Side-chain replacements in a minibinder for a JAB domain protein

The surface covered by this binder, on a JAB domain-containing protein, ran from an exposed strand across a short helix bearing aromatic and acidic side chains to a neighboring loop. The binder, a 63-residue miniprotein, met it with a helix, the following loop and part of a sheet.

Target sequence: MLAGSTCRPTSGTRTTSKSQWNARSGGDMNLTISQAIRDELHQHAADEAPNECCGVIVFKDGTAERYVRGTNKLASPYRYELEIDPEVWFLEDDGYDLAVFHSHPETEPRPSKTDRELAGLWSGKPFLIYGLALRELRAWKIARDEVEEIELLD

Starting binder: MEAFRQAFLRAARRMIEQSPDVKPYAESVTVDITPDGIISILRLKLRGSGRILTEILRRDNPR

Structure prediction before any mutation:
Amino acid sequence: MLAGSTCRPTSGTRTTSKSQWNARSGGDMNLTISQAIRDELHQHAADEAPNECCGVIVFKDGTAERYVRGTNKLASPYRYELEIDPEVWFLEDDGYDLAVFHSHPETEPRPSKTDRELAGLWSGKPFLIYGLALRELRAWKIARDEVEEIELLD
Amino acid sequence: MEAFRQAFLRAARRMIEQSPDVKPYAESVTVDITPDGIISILRLKLRGSGRILTEILRRDNPR
């Protein structure tokens, strides 16, 4: 009886939404991070364990140029609240791109439910997470109810 | 200092515009700066839920 329903297969394109999130680097979601910067991330996570550490990674054209240590205001092994110099926020005026970084002292470098719910202003930027116990760094796109891994290159 | 506050608000508004999770829901943004200028607190009120997103920034070189 109701064979006339117009079941559009969601003519909205998933790719379009994700493309808007990737536009700042021409649609390429590969990020490059040298071993020197990876070592800085490890050292910060190790210095702050068993608490989560956090900071900002500054990119230019998809390549990490430096890491700016932040302070985790919460001093917590389960959550972070980034405290960082506002000069870092101003860098985007000079053509840099920002990514937020935090550590997981004990768990895998994957966004938790809390990380996704509290992404806030950073949800439009890459999240890099370092699993200290696993010694593994991963990068993610986080958009409300969607999480997608970003490929990291050396 | 008013120039610094305005620069911070400008950067914050840019971040809001770049955040799909926040942009549709942003109702108001305020900045509070401690008297010594070291700590800046940005508060963003979200319409509908009433949640407050808080960002705390600390200057490495106070003055």
């Amino acid at each position: 009886m109701l064979a006339g329903s117009t079941c559009r297969p969601t003519s909205g394109t998933r790719t379009t939404s994700k493309s808007q999130w990737n536009a700042r680097s021409g649609g390429d979601m590969n990020l490059t991070i040298s071993q020197a910067i990876r070592d800085e991330l490890h050292q910060h996570a190790a210095d702050e364990a068993p608490n989560e550490c956090c900071g900002v990674i500054v990119f230019k054209d998809g390549t990490a140029e430096r890491y700016v240590r932040g302070t985790n205001k919460l001093a917590s092994p389960y959550r972070y609240e980034l405290e960082i110099d506002p000069e870092v926020w101003f860098l985007e005026d000079d053509g840099y791109d920002l990514a937020v970084f935090h550590s997981h002292p004990e768990t895998e470098p994957r966004p938790s439910k809390t990380d996704r719910e509290l992404a806030g202003l950073w949800s439009g930027k890459p999240f890099l997470i370092y699993g200290l116990a696993l010694r593994e760094l991963r990068a993610w796109k986080i958009a409300r109810d969607e999480v997608e891994e970003i490929e990291l290159l050396d | 200092m008013e120039a610094f506050r305005q620069a911070f608000l400008r950067a914050a508004r840019r971040m809001i515009e770049q955040s799909p999770d926040v942009k549709p829901y942003a109702e108001s943004v305020t900045v509070d700066i401690t008297p010594d200028g070291i700590i800046s607190i940005l508060r963003l009120k979200l319409r509908g839920s009433g949640r407050i997103l808080t960002e705390i920034l600390r200057r490495d070189n106070p003055r």

All structures and binding effects here are computed estimates that experiments would have to confirm. Each mutant was built on the baseline, the best design up to that point, and compared with it. Replaced residues always belong to the binder, and the partners they touched to the target.

The first mutant combined A11W, Q18T, P20T and R58Y. Ala11 had touched target Trp89, Gln18 Lys125 and Pro20 Trp21, while Arg58 formed a salt bridge with Glu83 and backbone hydrogen bonds with Ile84 and Asp85. Predicted binding favored the baseline by a wide margin. No reliable pose emerged, and the blame could not be divided among the replacements.

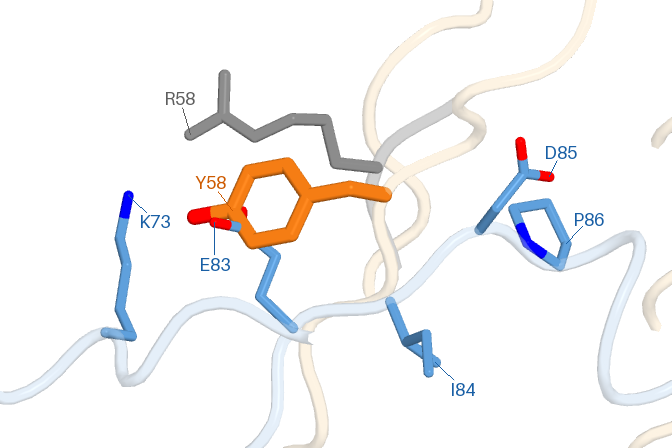
R58Y overlaid on the baseline pose near target Glu83, Ile84 and Asp85, with the old side chain gray, the new one orange and target residues blue. The close-ups each come from a single predicted structure, whose polar contacts are dashed; some don't hold up in repeat predictions, and the text doesn't count them.

R63Q changed the binder's terminal residue, which had no lasting contact. The computed verdict was neutral for binding. Gln63 found no steady partner either, suggesting that this charge mattered little.

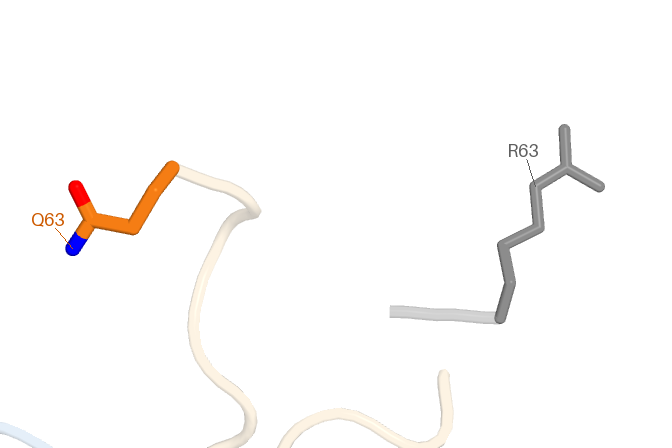
R63Q, with no target residue close enough to draw.

L57I altered a strand residue that rested against target Ile84, Pro86 and Trp89. The mutant ranked below the baseline in predicted binding. Its placement was uncertain, but branching closer to the backbone may have spoiled leucine's fit.

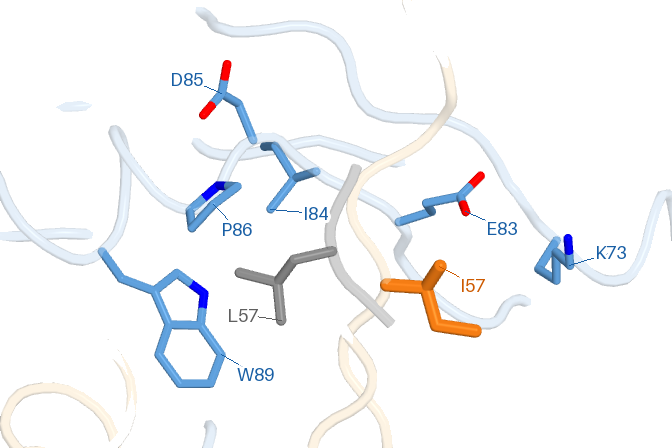
L57I overlaid near target Ile84, Pro86 and Trp89.

Y25E replaced a loop tyrosine that only grazed target Arg144. This mutant was expected to bind far less avidly. It had no dependable pose, and so faint a contact does not explain the loss.

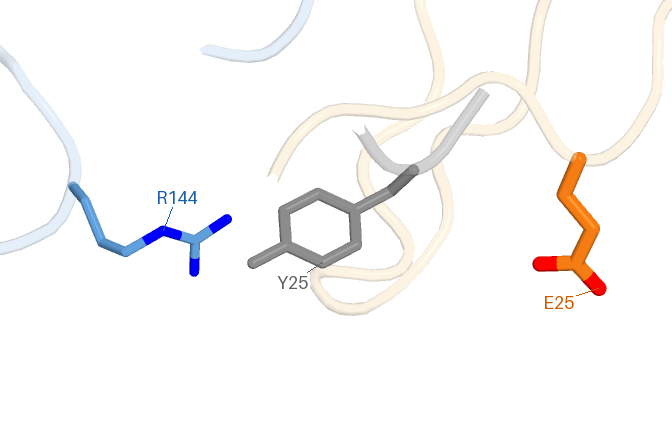
Y25E overlaid near target Arg144.

V22W enlarged a loop residue lying against target Gly120 and Leu121. The modelled advantage went heavily to the baseline. The binder could not be placed with confidence, perhaps because an indole ring was too large for the space valine filled.

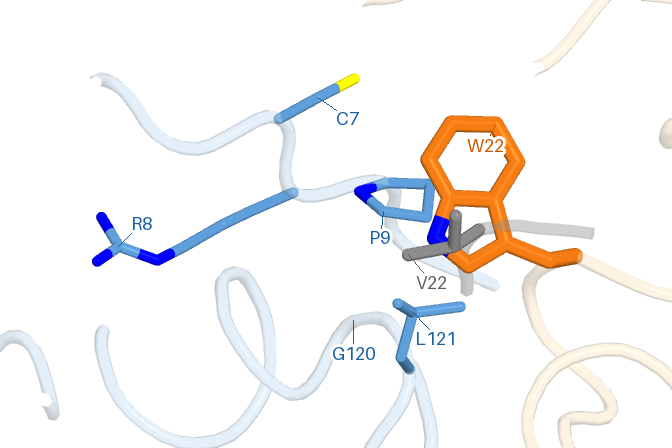
V22W with target Cys7, Arg8, Pro9, Gly120 and Leu121.

A7R lengthened a helix residue that touched target Phe90. The prediction was strongly stabilizing for binding, and this became the baseline. Arg7 kept the Phe90 contact and added a salt bridge to Asp93. Arginine probably suited the spot because its hydrocarbon stem could lie on the ring while its charged tip reached the acid.

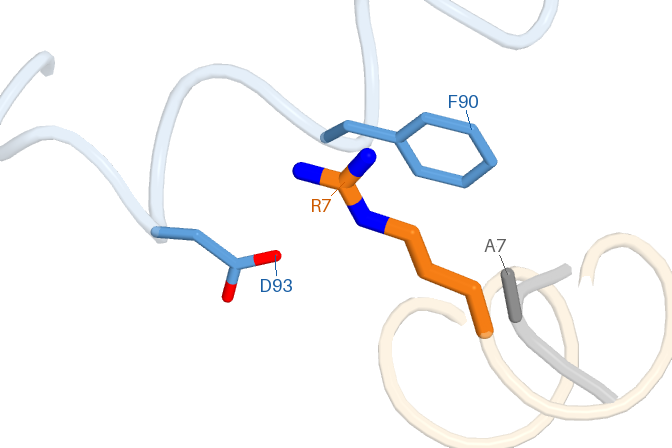
A7R with target Phe90 and Asp93.

A11L, D21E, V22I and R58W came together. Ala11 had sat on target Trp89 and Phe90, Asp21 hydrogen-bonded to Ser123 and the Arg144 backbone, Val22 met Gly120 and Leu121, and Arg58 paired with Glu83. The mutant ranked far below the baseline as a predicted binder. It lacked a convincing pose, possibly through crowding or the missing salt bridge.

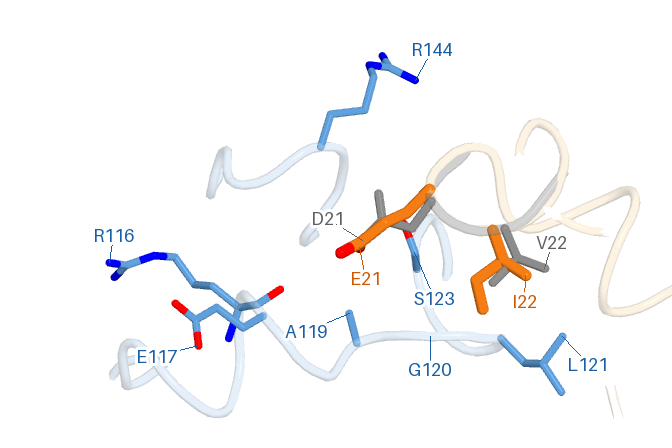
D21E and V22I overlaid near target Gly120, Leu121, Ser123 and Arg144.

Next came F4Y, D21N, S40L and N61D. Phe4 had covered target Pro86 and Phe90, Asp21 held Ser123 and Arg144, and Ser40 and Asn61 brushed Pro86 and Asp85, respectively. Binding was expected to be less avid. In a shifted pose, Tyr4 traded Pro86 for Glu87, Leu40 met Pro86, and Asn21 lost the Ser123 hydrogen bond. No single cause was isolated.

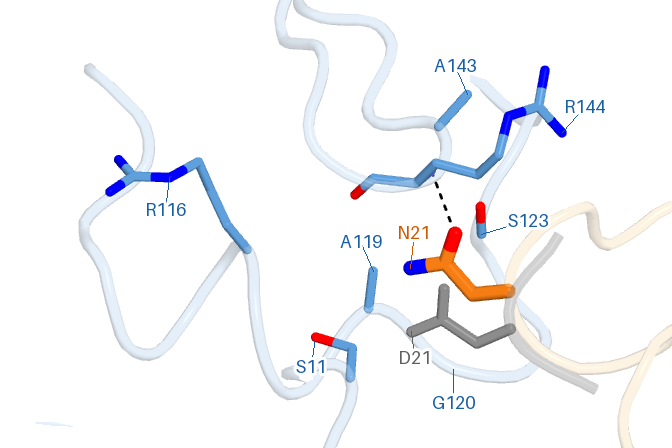
D21N with target Ser123, Ala143 and Arg144.

F4A, F8I, A12I and Q18M all fell in the binder's helix. Both phenylalanines had contacted target Pro86 and Phe90, Phe8 also met Trp89, Ala12 skimmed Trp89, and Gln18 hydrogen-bonded to Lys125. The baseline held a large predicted advantage. No trustworthy pose resulted, and stripping away two aromatic rings may have contributed.

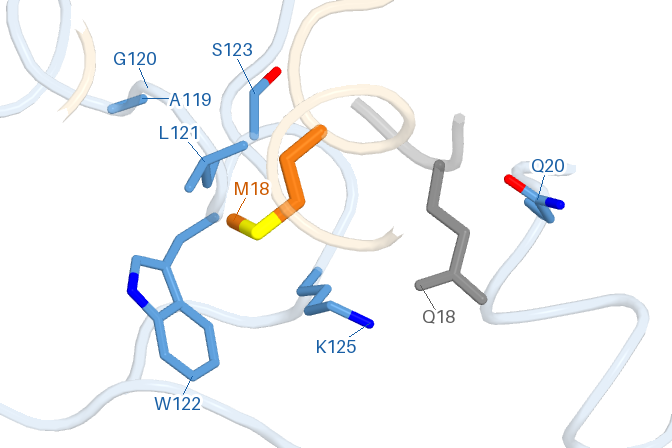
Q18M overlaid near target Trp122, Ser123 and Lys125.

A12I was then tried alone, at the fringe of target Trp89. It was computed to destabilize binding. Ile12 did press against Trp89, but the binder shifted and its Leu57 lost target Ile84 and Pro86. The added bulk seemed to buy one contact at the expense of better ones.

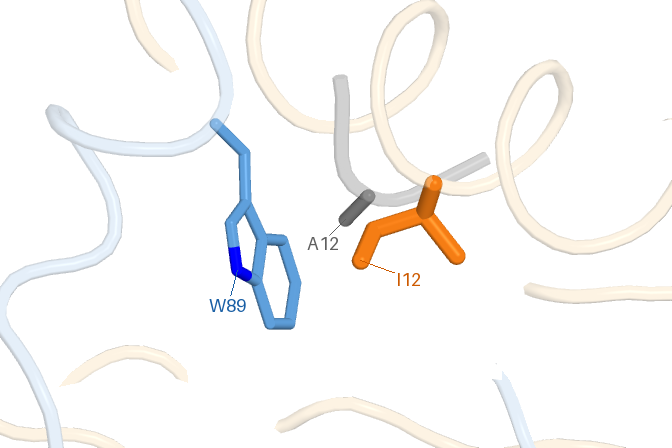
A12I with target Trp89.

D60E extended a loop residue whose backbone hydrogen-bonded to target Asp85, with the two negative charges close together. The mutant ranked alongside the baseline in predicted binding and was not kept. Glu60 preserved the bond and eased the charge proximity, apparently to little effect.

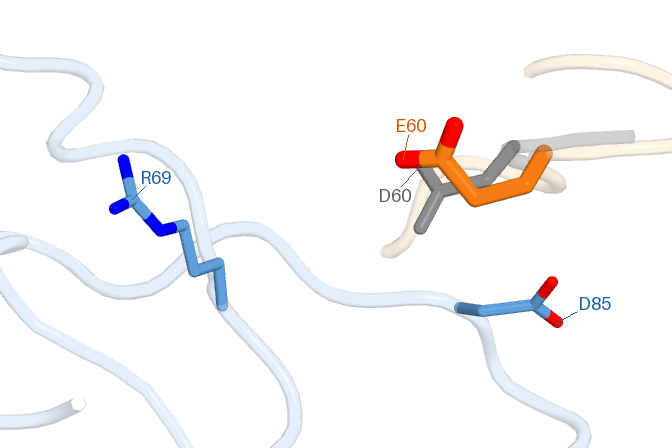
D60E with target Arg69 and Asp85.

L42S, T54N, I56V and R58Y changed the binder's sheet. Leu42 had touched target Trp89, Ile56 Lys73 and Arg58 Glu83, while Thr54 had no regular partner. Far less avid binding was predicted. The pose was unresolved, though losing both hydrophobic cover and a salt bridge was a plausible cause.

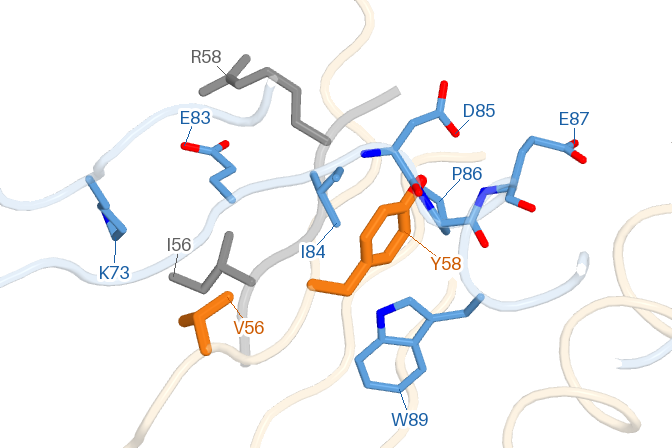
R58Y and I56V overlaid near target Lys73 and Glu83.

L44V shortened a strand residue that hardly reached target Leu121. The predicted advantage went to the mutant, which became the baseline. Val44 had no steady contact in this model, while binder Asp60 settled against target Asp85. These contacts offer no clear explanation.

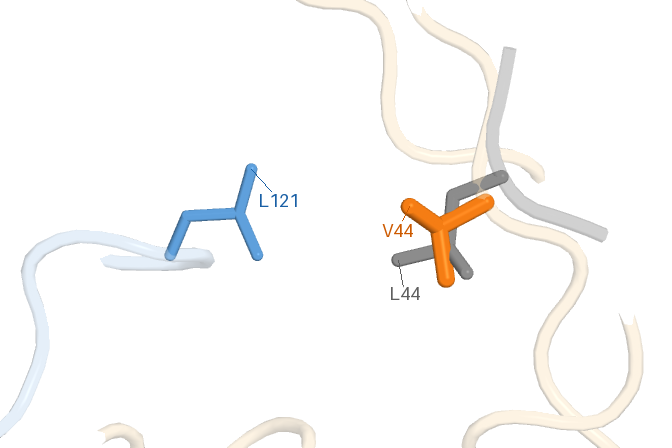
L44V with target Leu121.

F8I, I56T, D60E and R63Q followed. Phe8 had lain on target Trp89 and Phe90, Ile56 on Lys73 and Glu83, and Asp60 on Asp85, with Arg63 free. The computed verdict was stabilizing, and all four entered the baseline. Ile8 retained Phe90, and Thr56 kept its packing while adding a hydrogen bond to Lys73. A hydroxyl may suit those charged neighbors, but its effect was not tested alone.

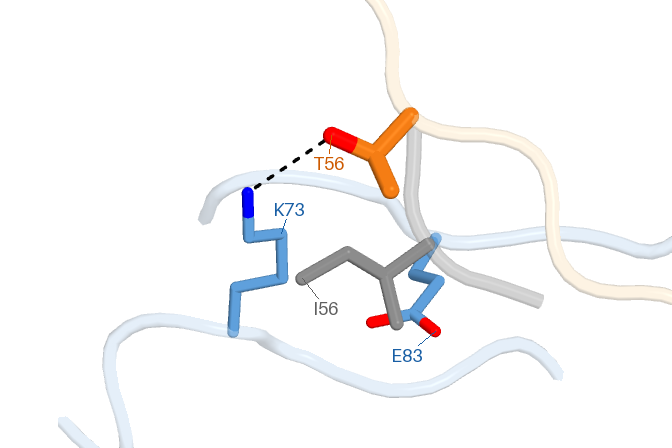
I56T with target Lys73 and Glu83.

Another mutant carried R5Y, Q18L, R47Y and T56Q. Arg5 had grazed target Gly4 and Ser5, Arg47 had no stable partner, and Gln18 and Thr56 hydrogen-bonded to Lys125 and Lys73, respectively. It ranked far below the baseline in modelled binding. No credible pose was found, perhaps reflecting disruption of those bonds.

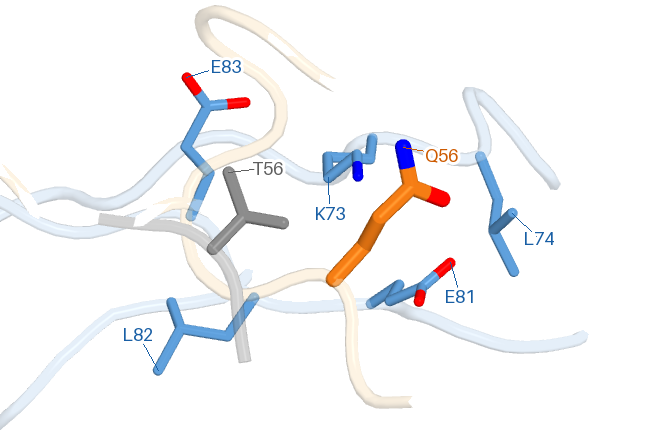
T56Q overlaid near target Lys73 and Glu83.

E60Y put a ring where glutamate had leaned on target Asp85 and bonded to it through the backbone. The mutant was expected to bind about as well as the baseline, which stayed. Tyr60 hydrogen-bonded to Thr71 and the Glu83 backbone and touched Ile84 and Asp85, while binder Asp21 lost its backbone bond to target Ser123. Gains and losses may have cancelled.

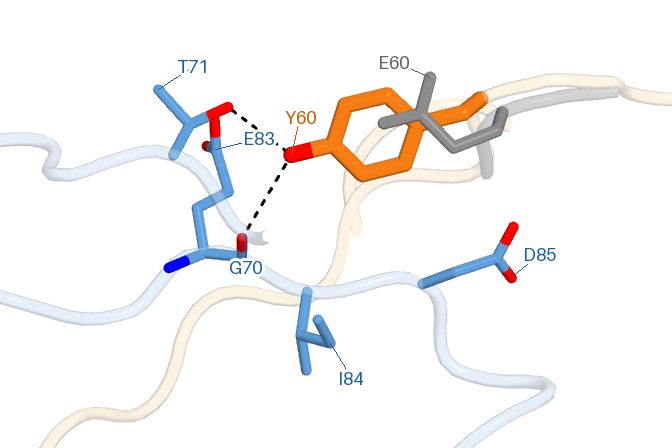
E60Y with target Thr71, Glu83, Ile84 and Asp85.

P20E replaced a loop proline nestled against target Ser123, Gly124, Ala143 and Arg144. The baseline had the predicted advantage. Glu20 made no lasting contact and the pose moved, suggesting that the compact, rigid ring had helped seat the loop.

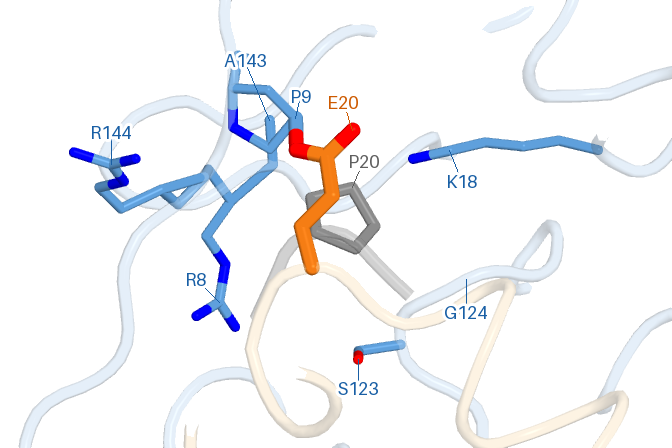
P20E with target Ser123, Gly124, Ala143 and Arg144.

I8L, K23D, E55A and R58E were made together. Ile8 had touched target Phe90, Lys23 nothing consistently, Glu55 Trp89 and Leu121, and Arg58 Glu83 and Ile84. The set was computed to be severely destabilizing for binding. It gave no reliable pose, and turning the partner of Glu83 into another acid was one possible reason.

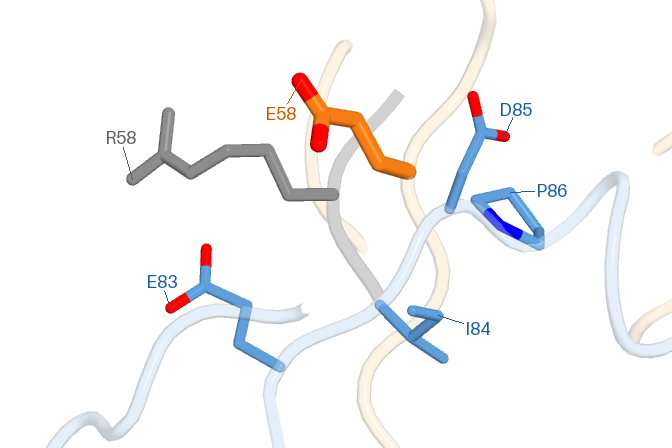
R58E overlaid near target Glu83, Ile84 and Asp85.

F4Y, T30S, L42V and V44I changed residues that touched, in order, target Pro86 and Phe90, Thr6, Trp89, and Leu121. The mutant ranked level with the baseline in predicted binding and was not kept. Val42 and Ile44 held their partners, but Tyr4 lost Pro86 and Ser30 lost Thr6. As the pose shifted, binder Arg7 lost its salt bridge and binder Gln18 gained a hydrogen bond to target Glu92, perhaps in compensation.

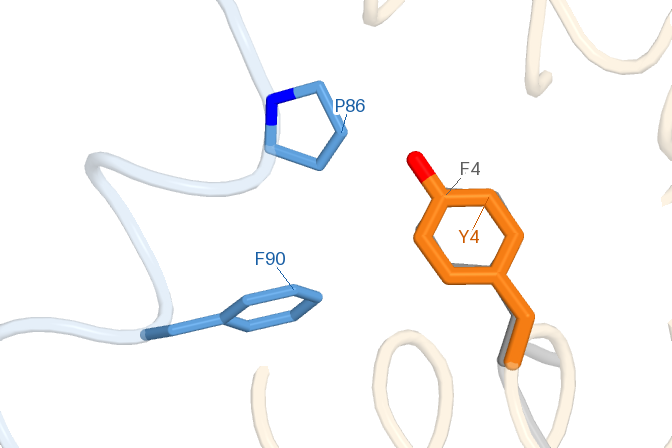
F4Y with target Pro86 and Phe90.

The best design overall carried A7R, F8I, L44V, I56T, D60E and R63Q. It was predicted to bind far better than the start, with a confidently modelled interface.

Final binder: MEAFRQRILRAARRMIEQSPDVKPYAESVTVDITPDGIISILRVKLRGSGRILTETLRRENPQ

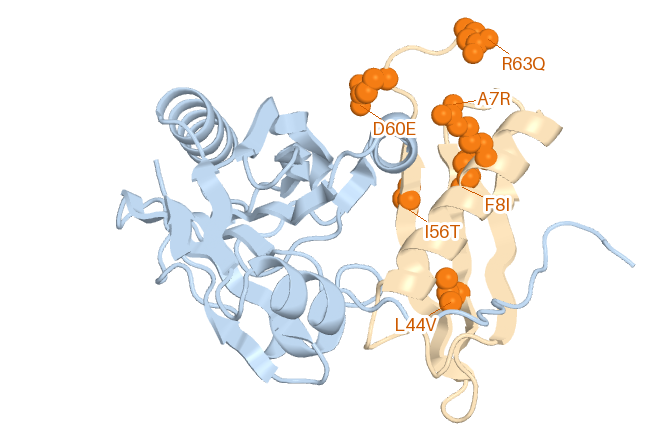
The final complex, with the target pale blue, the binder pale orange and side chains that differ from the start as orange spheres.

The predictions favored a hydrophobic center on this target. Its Pro86, Trp89 and Phe90 were covered by binder Phe4, Ile8, Ala11, Met15, Leu42 and Leu57, and its Leu121 by binder Met15, Ile16 and Val22. Nearby, at binder position 44, valine was preferred to leucine. Around that center, the favored design offered complementary polar groups: Arg7 and Arg14 for target Asp93, Arg58 for target Glu83, Thr56 and Gln18 for target Lys73 and Lys125, and Pro20 with Asp21 against target Ser123 and Arg144. Arginine at position 7 had the strongest support from a single replacement, while binder positions 60 and 63 tolerated the changes tried.

The predictions argued against isoleucine at binder positions 12 and 57, tryptophan at 22, and glutamate in place of Pro20 or Tyr25. Every mutant lacking Arg58 also fared far worse, although always with other replacements present, so keeping that arginine was the safer choice.